The target is a helix-turn-helix transcriptional regulator from Brevundimonas: MDVSALRQELGLSLGEFAAKVGLTSRGHMSEIERGLTQPSVRVAIEIEKLSAGRLPAASLNDDVALIEKFRGLQ

The starting binder is an antibody Fv: VH: EVQLQQSGAELVKPGASVKLSCTASGFTKDEPIMHWVKQRPEQGLEWIGRIDLEDGDIKYDPKFQGKATITADTSSNTAYLQLSSLTSEDTAVYYCARGLNPDYWGQGTTLTVSS VL: DIVLTQSQKFMSTSVGDRVSVTCKASQNVLEYLAWYQQKPGQSPKALIYSASTRASGVPDRFTGSGSGTDFTLTISNVQSEDLAEYFCQQDLRLPRTFGGGTKLEIK

Folding the sequences together gives this model.
């Protein structure tokens, strides 16, 4: 599952999805969905929550992945 | 100061089409989502669909596919709901609503389909 | 599609009482559940969004609670103007769906 698949599963527009995950810019949401930029830690966590855990924040944000590796959660 | 003004009541015959309108004022760019909702007495509220006015994305509840057509004219801040092939089942109050939840509702337009 | 069930269609209460309206979702909707009030002859009005956040101008005697599949709207210190029908609505996914409504009568 990726961010685009999650959004399409929910039927949401970029603007609707952005609002739910705490972004004000649909352009920024588009860049995240296309893999051109990473979401912030907070947005990555909101995406994981919205996916009911199916899209881990660690797969979206390198700092989250690093924290999990450090703490042995992998 | 935020307002949604809907067009007046309609009395139409079965088989016809009707186009309802909803004009918005006082809204910001951060509220681009316009919804249409049907209400019949004892049937409750039914979400018809919505348009994202910023990118033009339109989604319908599958049971309104082919019945309802949502359009908008952003220059006049007006959204439209066209209903085709009208039957008595289309007799209802139709609301437009705006916002993500949505938060703001128009006054409703009563549509009566009668022979 | 996500079905929302409000098991009580009618409720009767008195001014000053505390009443709870329930809503059960057929699937997990997380916290994406809203409550609307519709007084006779009026349009729906938002009361609660995101399960527990009051909409602007809504008195604090209206509280929302719950997450996942079980949600409650609680009205404390019921007032005569609370005579209305109350609907839940999920906004997690499209199509958006509403509960069947609960009509609150004030004795």
């Amino acid at each position: 599952m990726d961010v685009s698949a999650l959004r399409q599963e929910l039927g949401l527009s970029l603007g609707e999805f952005a609002a739910k995950v705490g972004l004000t810019s649909r352009g920024h949401m588009s860049e995240i969905e296309r893999g051109l930029t990473q979401p912030s830690v907070r947005v990555a966590i909101e995406i994981e929550k919205l996916s009911a855990g199916r899209l881990p924040a660690a797969s979206l944000n390198d700092d989250v992945a690093l924290i999990e590796k450090f703490r042995g959660l992998q | 100061e935020v307002q949604l003004q809907q067009s007046g009541a309609e009395l139409v015959k079965p088989g016809a089409s009707v186009k309802l309108s909803c004009t918005a004022s006082g809204f910001t760019k951060d509220e681009p989502i316009m919804h249409w909702v049907k209400q019949r007495p004892e049937q409750g509220l039914e979400w018809i669909g919505r348009i994202d006015l910023e990118d033009g994305d339109i989604k319908y509840d599958p049971k309104f596919q082919g019945k309802a057509t949502i359009t908008a004219d952003t220059s006049s801040n007006t959204a439209y709901l066209q209903l085709s092939s009208l039957t008595s089942e289309d007799t209802a109050v139709y609301y437009c609503a705006r916002g993500l939840n949505p938060d703001y509702w128009g006054q409703g337009t009563t549509l009566t389909v009668s022979s | 599609d996500i079905v929302l069930t409000q098991s009580q269609k009618f409720m009767s209460t008195s001014v000053g009482d505390r009443v709870s309206v329930t809503c059960k979702a057929s699937q997990n909707v997380l916290e994406y559940l809203a409550w609307y009030q519709q007084k006779p002859g009026q349009s729906p009005k938002a009361l609660i969004y995101s399960a527990s956040t009051r909409a602007s101008g809504v008195p604090d005697r209206f509280t929302g609670s719950g997450s996942g599949t079980d949600f409650t709207l609680t009205i404390s210190n019921v007032q005569s103007e609370d005579l209305a029908e109350y609907f839940c609505q999920q906004d997690l996914r499209l199509p958006r769906t509403f509960g069947g409504g609960t009509k609150l009568e004030i004795k």

The site is built around a short target loop, G11 to S13, and its flanking helices, with E9 and L10 on one side and E16, A19 and K20 on the other. Target R26, K49 and L50 join from helices further along. Numbering is sequential along each chain and follows no antibody scheme. All the structures and binding effects here are computed, so take them as plausible estimates that nobody has measured.

At the start, target E16 forms salt bridges with heavy-chain R50 and light-chain R96, while heavy-chain I33 and L100 rest against it. Heavy-chain D52, E54 and D55, in CDR-H2, all pair with target R26. Light-chain D91 and Y32 hold target K20, light-chain L30 and Y32 cover target L50, and light-chain residues 92 to 94 run along target L10 and G11.

Trial 1 makes light-chain R96Y, in CDR-L3, after which the predicted affinity is about the same. The arginine's salt bridge to target E16 gives way to a ring lying against target L12. A charge pair seems to have been traded evenly for a hydrophobic contact, and the starting sequence remains the working design.

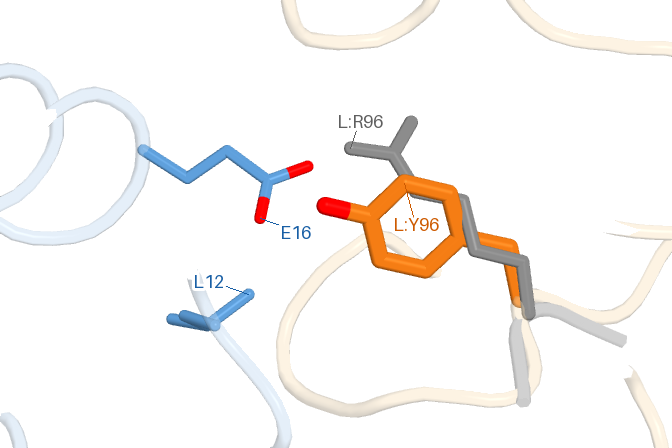
Light-chain R96Y beside target L12 and E16, with the old side chain gray, the new one orange and target residues blue. The close-ups each come from a single predicted structure, whose polar contacts are dashed; the text goes by what most predictions agree on, which may be fewer bonds.

Trial 2 combines heavy-chain R50I and L100R, which are predicted to be severely detrimental to binding. The variant has no reliable placement on the target. Isoleucine cannot replace the salt bridge from R50 to target E16, and arginine puts a long, charged chain where L100, in CDR-H3, fitted against target E16 and A19. Either could be responsible, and neither is kept.

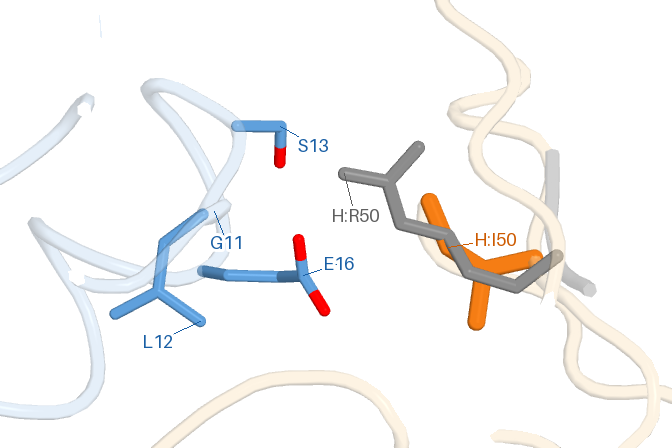
Heavy-chain R50I with target G11, L12, S13 and E16.

In trial 3, the heavy-chain N101T variant's computed affinity improves over the working design. Neither asparagine nor threonine makes a lasting target contact at this CDR-H3 position, and the one gain is elsewhere, between light-chain L30 and target A52. The branched threonine might help shape the loop, but the contacts do not really explain the result. N101T is carried forward.

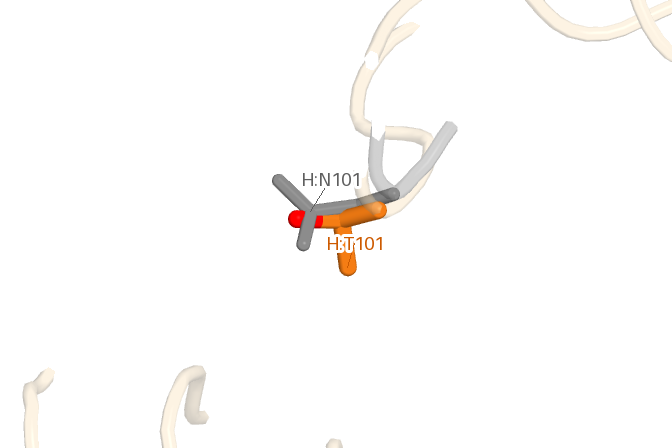
Heavy-chain N101T, with no target residue near enough to draw.

Trial 4 repeats light-chain R96Y on this new background, and the modelled affinity is essentially unchanged. Here the arginine only grazes target E16, and the tyrosine brushes target L12, E16 and K20. Heavy-chain R50 gains a hydrogen bond to the backbone of target G11, while light-chain R93 loses one to the backbone of target E9. These may cancel, and the edit is set aside.

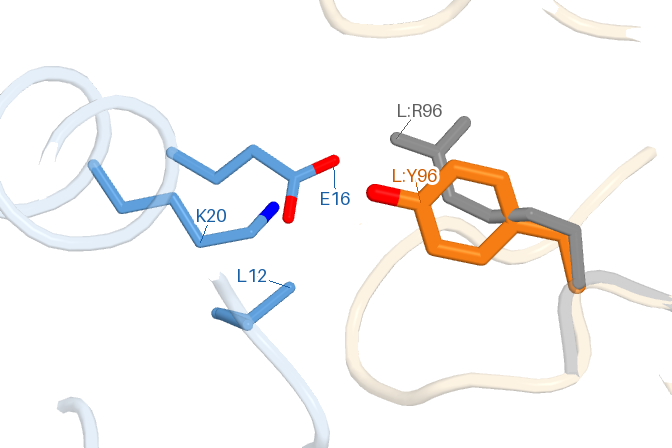
Light-chain R96Y with target L12, E16 and K20.

Trial 5 applies light-chain L94A and R96Y together, and the pair is predicted to benefit binding. Alanine keeps the leucine's main-chain hydrogen bond with target L10 and its contact with G11. Where R96 only skimmed target E16, the tyrosine now settles against L12 and E16 and hydrogen-bonds to the latter. Heavy-chain R50 adds a hydrogen bond to the target G11 backbone and a contact with S13, and heavy-chain K59 reaches G11, although light-chain L30 leaves target A52.

Since R96Y alone is neutral, the gain needs L94A, either by itself or in partnership. My reading is that the smaller side chain gives its neighbours room to seat properly. Both edits enter the working design.

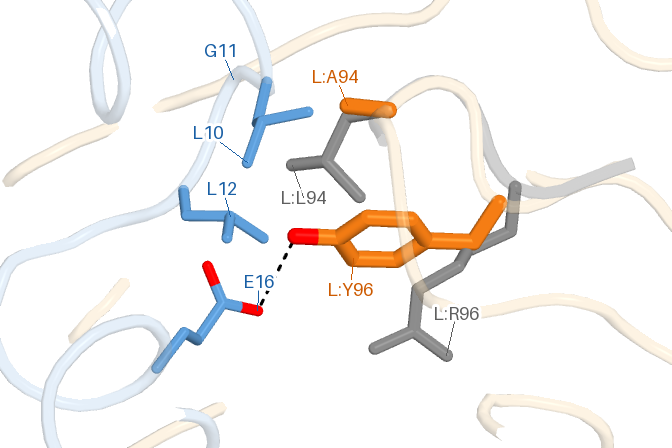
Light-chain L94A and R96Y with target L10, G11, L12 and E16.

In trial 6, heavy-chain R50L with light-chain L92D sends the computed affinity far below the working design's. No dependable bound arrangement emerges. Leucine can supply neither the arginine's salt bridge to target E16 nor its hydrogen bond to G11. Aspartate, meanwhile, brings a charge to a position loosely bordered by target L10, L12, K20 and L50, a mostly greasy neighbourhood. Both edits are dropped.

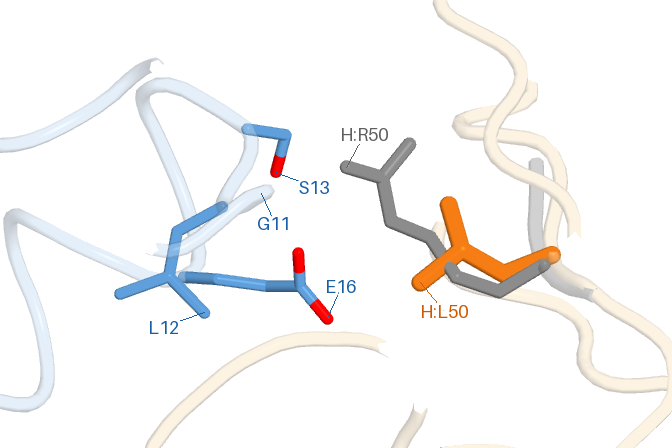
Heavy-chain R50L, overlaid on the earlier design's pose, with target G11, L12, S13 and E16.

Trial 7 makes light-chain D91E and A94Y, after which the predicted affinity is much lower. Glutamate keeps the backbone hydrogen bond to target K20 but loses the salt bridge, suggesting that reach matters as well as charge. Tyrosine retains the alanine's contacts and adds target L12 and E16, including a hydrogen bond to E16. However, heavy-chain R50 loses its hold on target G11 and S13, and heavy-chain D57 comes off S13. The ring may be crowding out better interactions, and the pair is discarded.

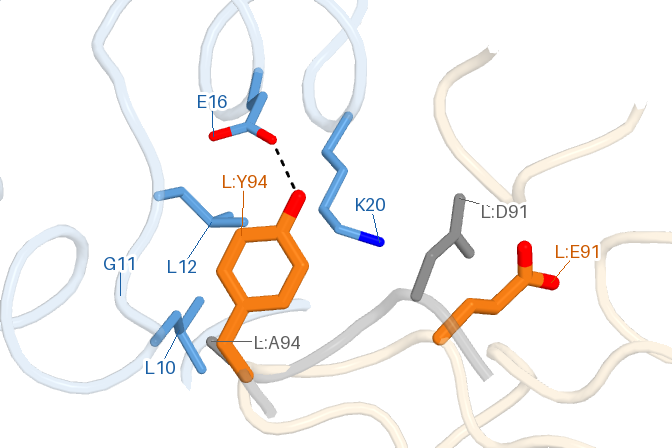
Light-chain A94Y and D91E with target L10, G11, L12, E16 and K20.

Trial 8 pairs heavy-chain D55S with light-chain E31D, a combination predicted to harm binding. Serine stays just within reach of target R26, without the aspartate's salt bridge. In CDR-L1, E31 pairs with target K49 while lying near the like-charged E46, and the shorter aspartate holds no steady contact. Heavy-chain R50 also slips off target S13. Losing two salt bridges plausibly accounts for the decline, so the working design stands.

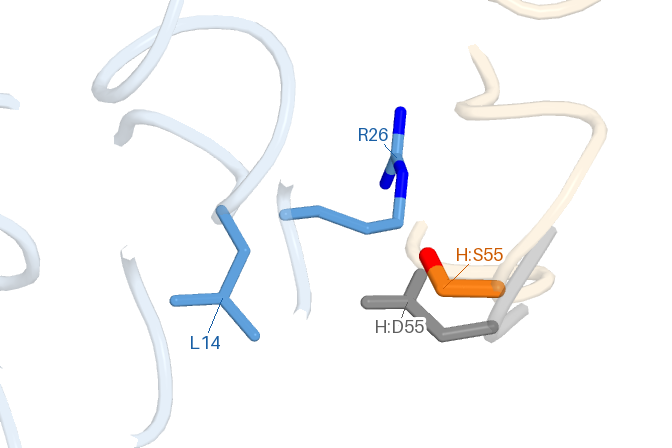
Heavy-chain D55S with target L14 and R26.

In trial 9, the variant carrying heavy-chain R50V and light-chain A94Y declines sharply in computed affinity. Valine loses everything the arginine did at target G11, S13 and E16. Heavy-chain D52 also releases target S13, and heavy-chain I33 shifts from target E16 to G15. The tyrosine again spreads onto target L12 and E16, and light-chain Y96 and L30 pick up target K20 and A52 respectively, but these additions apparently cannot compensate. Neither edit is retained.

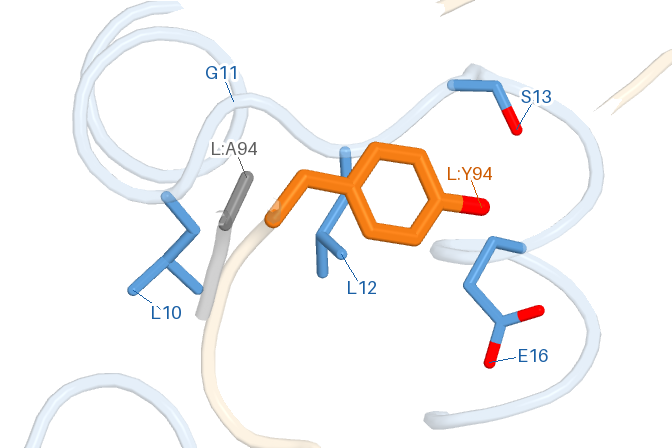
Light-chain A94Y with target L10, G11, L12, S13 and E16.

Trial 10 makes heavy-chain P32T, in CDR-H1, and the expected affinity stays about level. The proline has no stable target contact, whereas threonine hydrogen-bonds to target R26. At the same time heavy-chain D55 loses its salbridge to that arginine, so R26 seems merely to exchange partners. The proline stays.

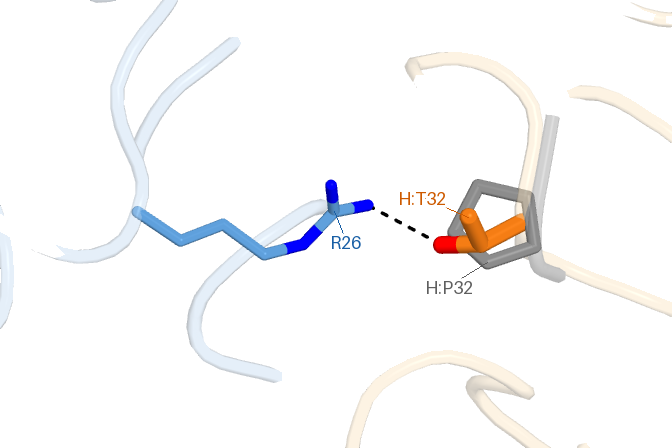
Heavy-chain P32T with target R26.

Trial 11 brings in heavy-chain R50A and light-chain R93W, which are predicted to damage binding badly. The variant cannot be placed with any certainty. Alanine removes the side chain that spans target G11, S13 and E16. Tryptophan puts a rigid ring where R93 lay along target L10 and hydrogen-bonded to the E9 backbone. The two effects cannot be separated, and both edits are left behind.

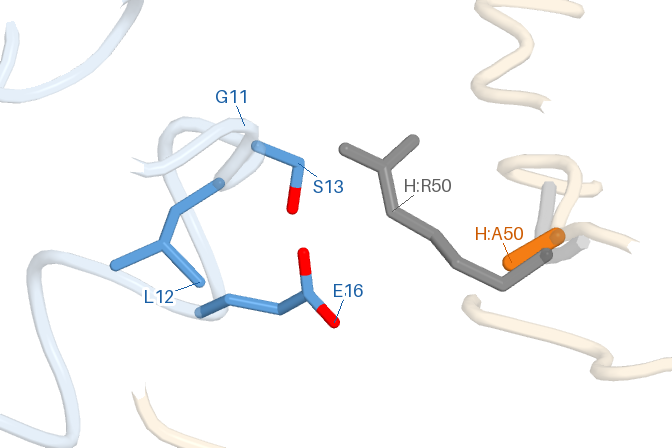
Heavy-chain R50A, overlaid on the earlier design's pose, with target G11, L12, S13 and E16.

In trial 12, the heavy-chain D57N variant's computed affinity is on par with the working design's. Aspartate and asparagine have nearly the same shape, and both lean on target S13. This CDR-H2 position therefore seems not to need its charge. The working design keeps D57.

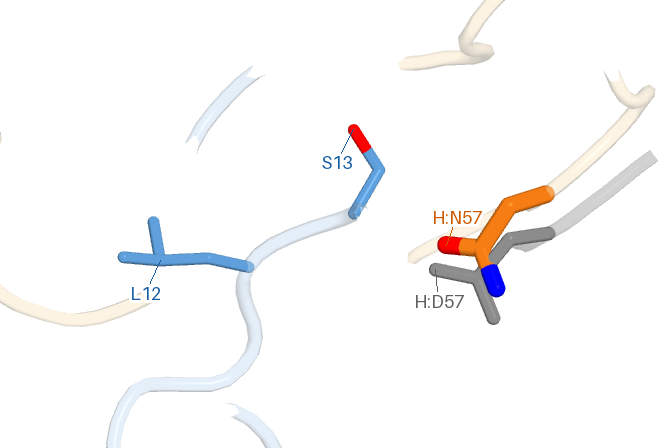
Heavy-chain D57N with target L12 and S13.

Trial 13 makes heavy-chain D52N and L100I, after which the modelled affinity is far lower. The edits look conservative, yet no trustworthy complex results. D52 both hydrogen-bonds to target S13 and pairs with R26, and a neutral amide cannot form that salt bridge. Isoleucine branches closer to the backbone than leucine and may fit less well against target E16 and A19. Which matters more is unresolved, and neither goes forward.

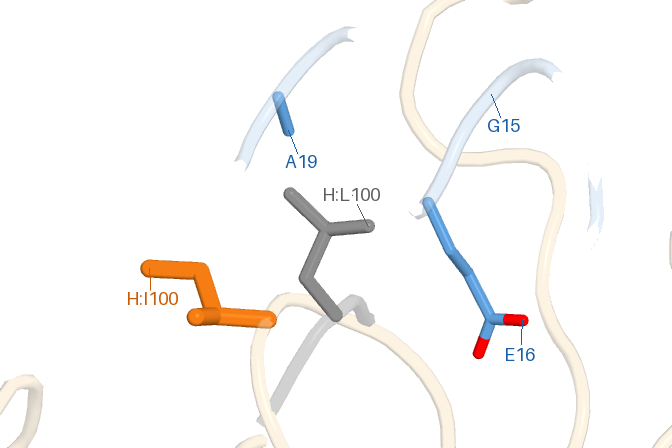
Heavy-chain L100I, overlaid on the earlier design's pose, with target G15, E16 and A19.

Trial 14 applies heavy-chain K59L, which is predicted to be detrimental to binding. Both lysine and leucine touch target G11, but nearby heavy-chain D57 loses its contact with target S13. Perhaps the lysine helps position that aspartate within CDR-H2, though the contacts offer only a thin explanation. K59 is retained.

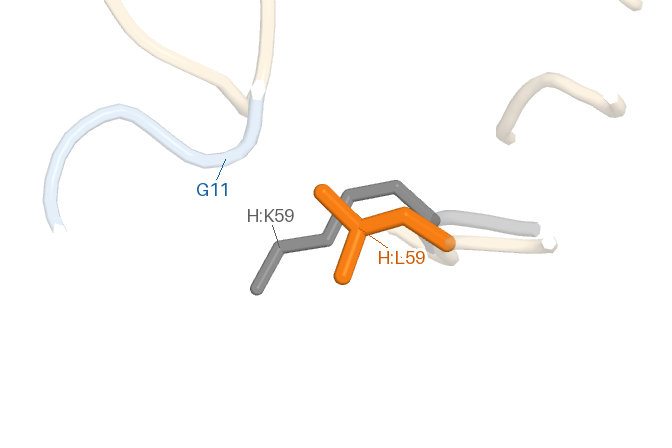
Heavy-chain K59L with target G11.

In trial 15, heavy-chain P102A with light-chain A55H raises the computed affinity above the working design's. These positions, in CDR-H3 and CDR-L2, make no persistent target contact before or after, so the interface gives no explanation. An effect on loop shape or on how the two domains meet is conceivable. Neither edit can be credited alone, and both are carried forward.

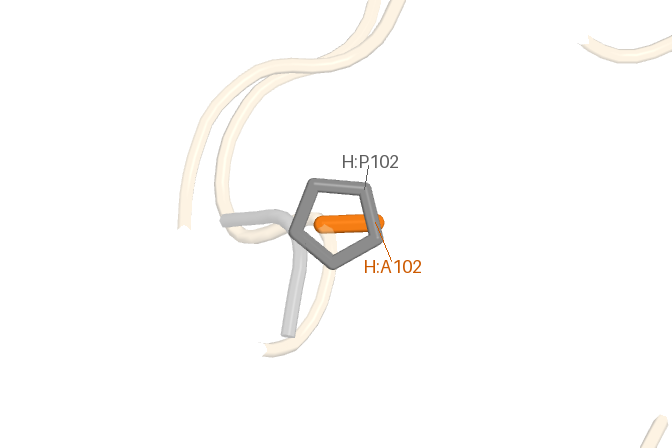
Heavy-chain P102A, with no target residue near enough to draw.

Trial 16 makes light-chain L30R, in CDR-L1, and the predicted affinity is lower. Leucine lies against both target K49 and L50, while arginine keeps only K49. Giving up a leucine-to-leucine contact and placing a positive charge beside a lysine are both likely costs. The leucine stays.

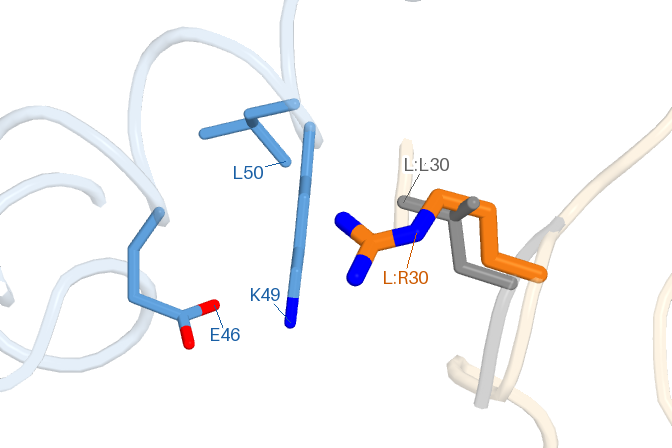
Light-chain L30R with target E46, K49 and L50.

Trial 17 combines light-chain L30F and A94W, which are predicted to be strongly detrimental. Phenylalanine preserves the contacts with target K49 and L50, and tryptophan those with target L10 and G11. Around them, light-chain Y96 stops packing against target E16 and heavy-chain D57 leaves target S13, although light-chain R93 does escape the like-charged target R54. I suspect the bulk at position 94, but L30F is not tested separately. The pair is rejected.

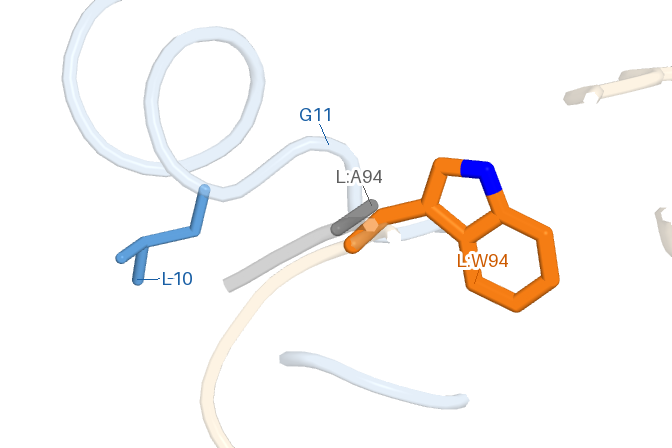
Light-chain A94W with target L10 and G11.

In trial 18, the variant with heavy-chain D52G and light-chain L92W falls far short of the working design in computed affinity. Its position on the target is too uncertain to interpret. Glycine removes the side chain linking target S13 and R26, and tryptophan may be too large for the space leucine occupies against target L10. Neither edit is adopted.

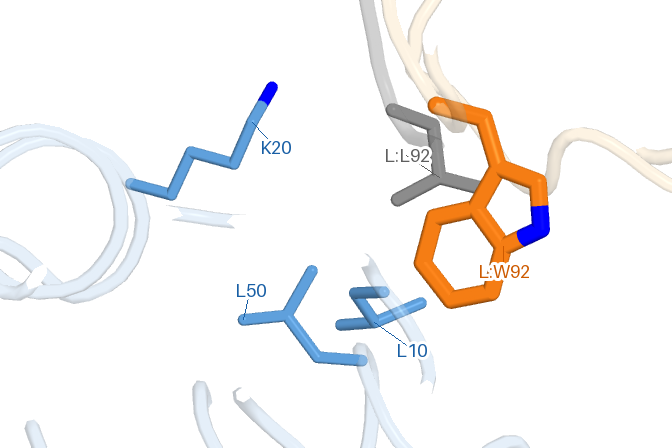
Light-chain L92W, overlaid on the earlier design's pose, with target L10, K20 and L50.

The best design overall comes from trial 15 and is predicted to bind far better than the start, with a confidently modelled interface. It carries heavy-chain N101T and P102A and light-chain A55H, L94A and R96Y.

Its sequence is: VH: EVQLQQSGAELVKPGASVKLSCTASGFTKDEPIMHWVKQRPEQGLEWIGRIDLEDGDIKYDPKFQGKATITADTSSNTAYLQLSSLTSEDTAVYYCARGLTADYWGQGTTLTVSS VL: DIVLTQSQKFMSTSVGDRVSVTCKASQNVLEYLAWYQQKPGQSPKALIYSASTRHSGVPDRFTGSGSGTDFTLTISNVQSEDLAEYFCQQDLRAPYTFGGGTKLEIK

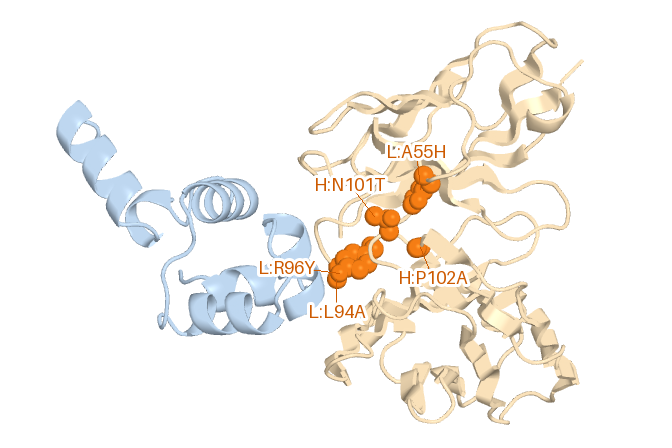
The whole final complex, with the target pale blue, the binder pale orange and the side chains that differ from the start as orange spheres.

The predictions favor a binder that closely surrounds target E16 and the G11 to S13 loop. That means arginine at heavy-chain 50, hydrophobic support from heavy-chain I33 and L100, and tyrosine at light-chain 96 paired with a small residue at 94, whose hydrogen bond needs only the backbone. The target's basic residues are met by acids of suitable reach: heavy-chain D52, E54 and D55 for R26, light-chain D91 for K20, and light-chain E31 for K49. Leucines at light-chain 30 and 92 cover target L50 and L10, and lysine is preferred to leucine at heavy-chain 59. Loop positions outside direct contact, such as heavy-chain 101, can also help.

The predictions argue against arginine at light-chain 30, large aromatics at light-chain 94, and replacing heavy-chain R50, D52 or L100 or light-chain L92. Apart from the first, those warnings rest on paired edits, but each recurs with different partners. On this surface, extra contacts seem to be worth little if they disturb the polar network around target S13 and E16.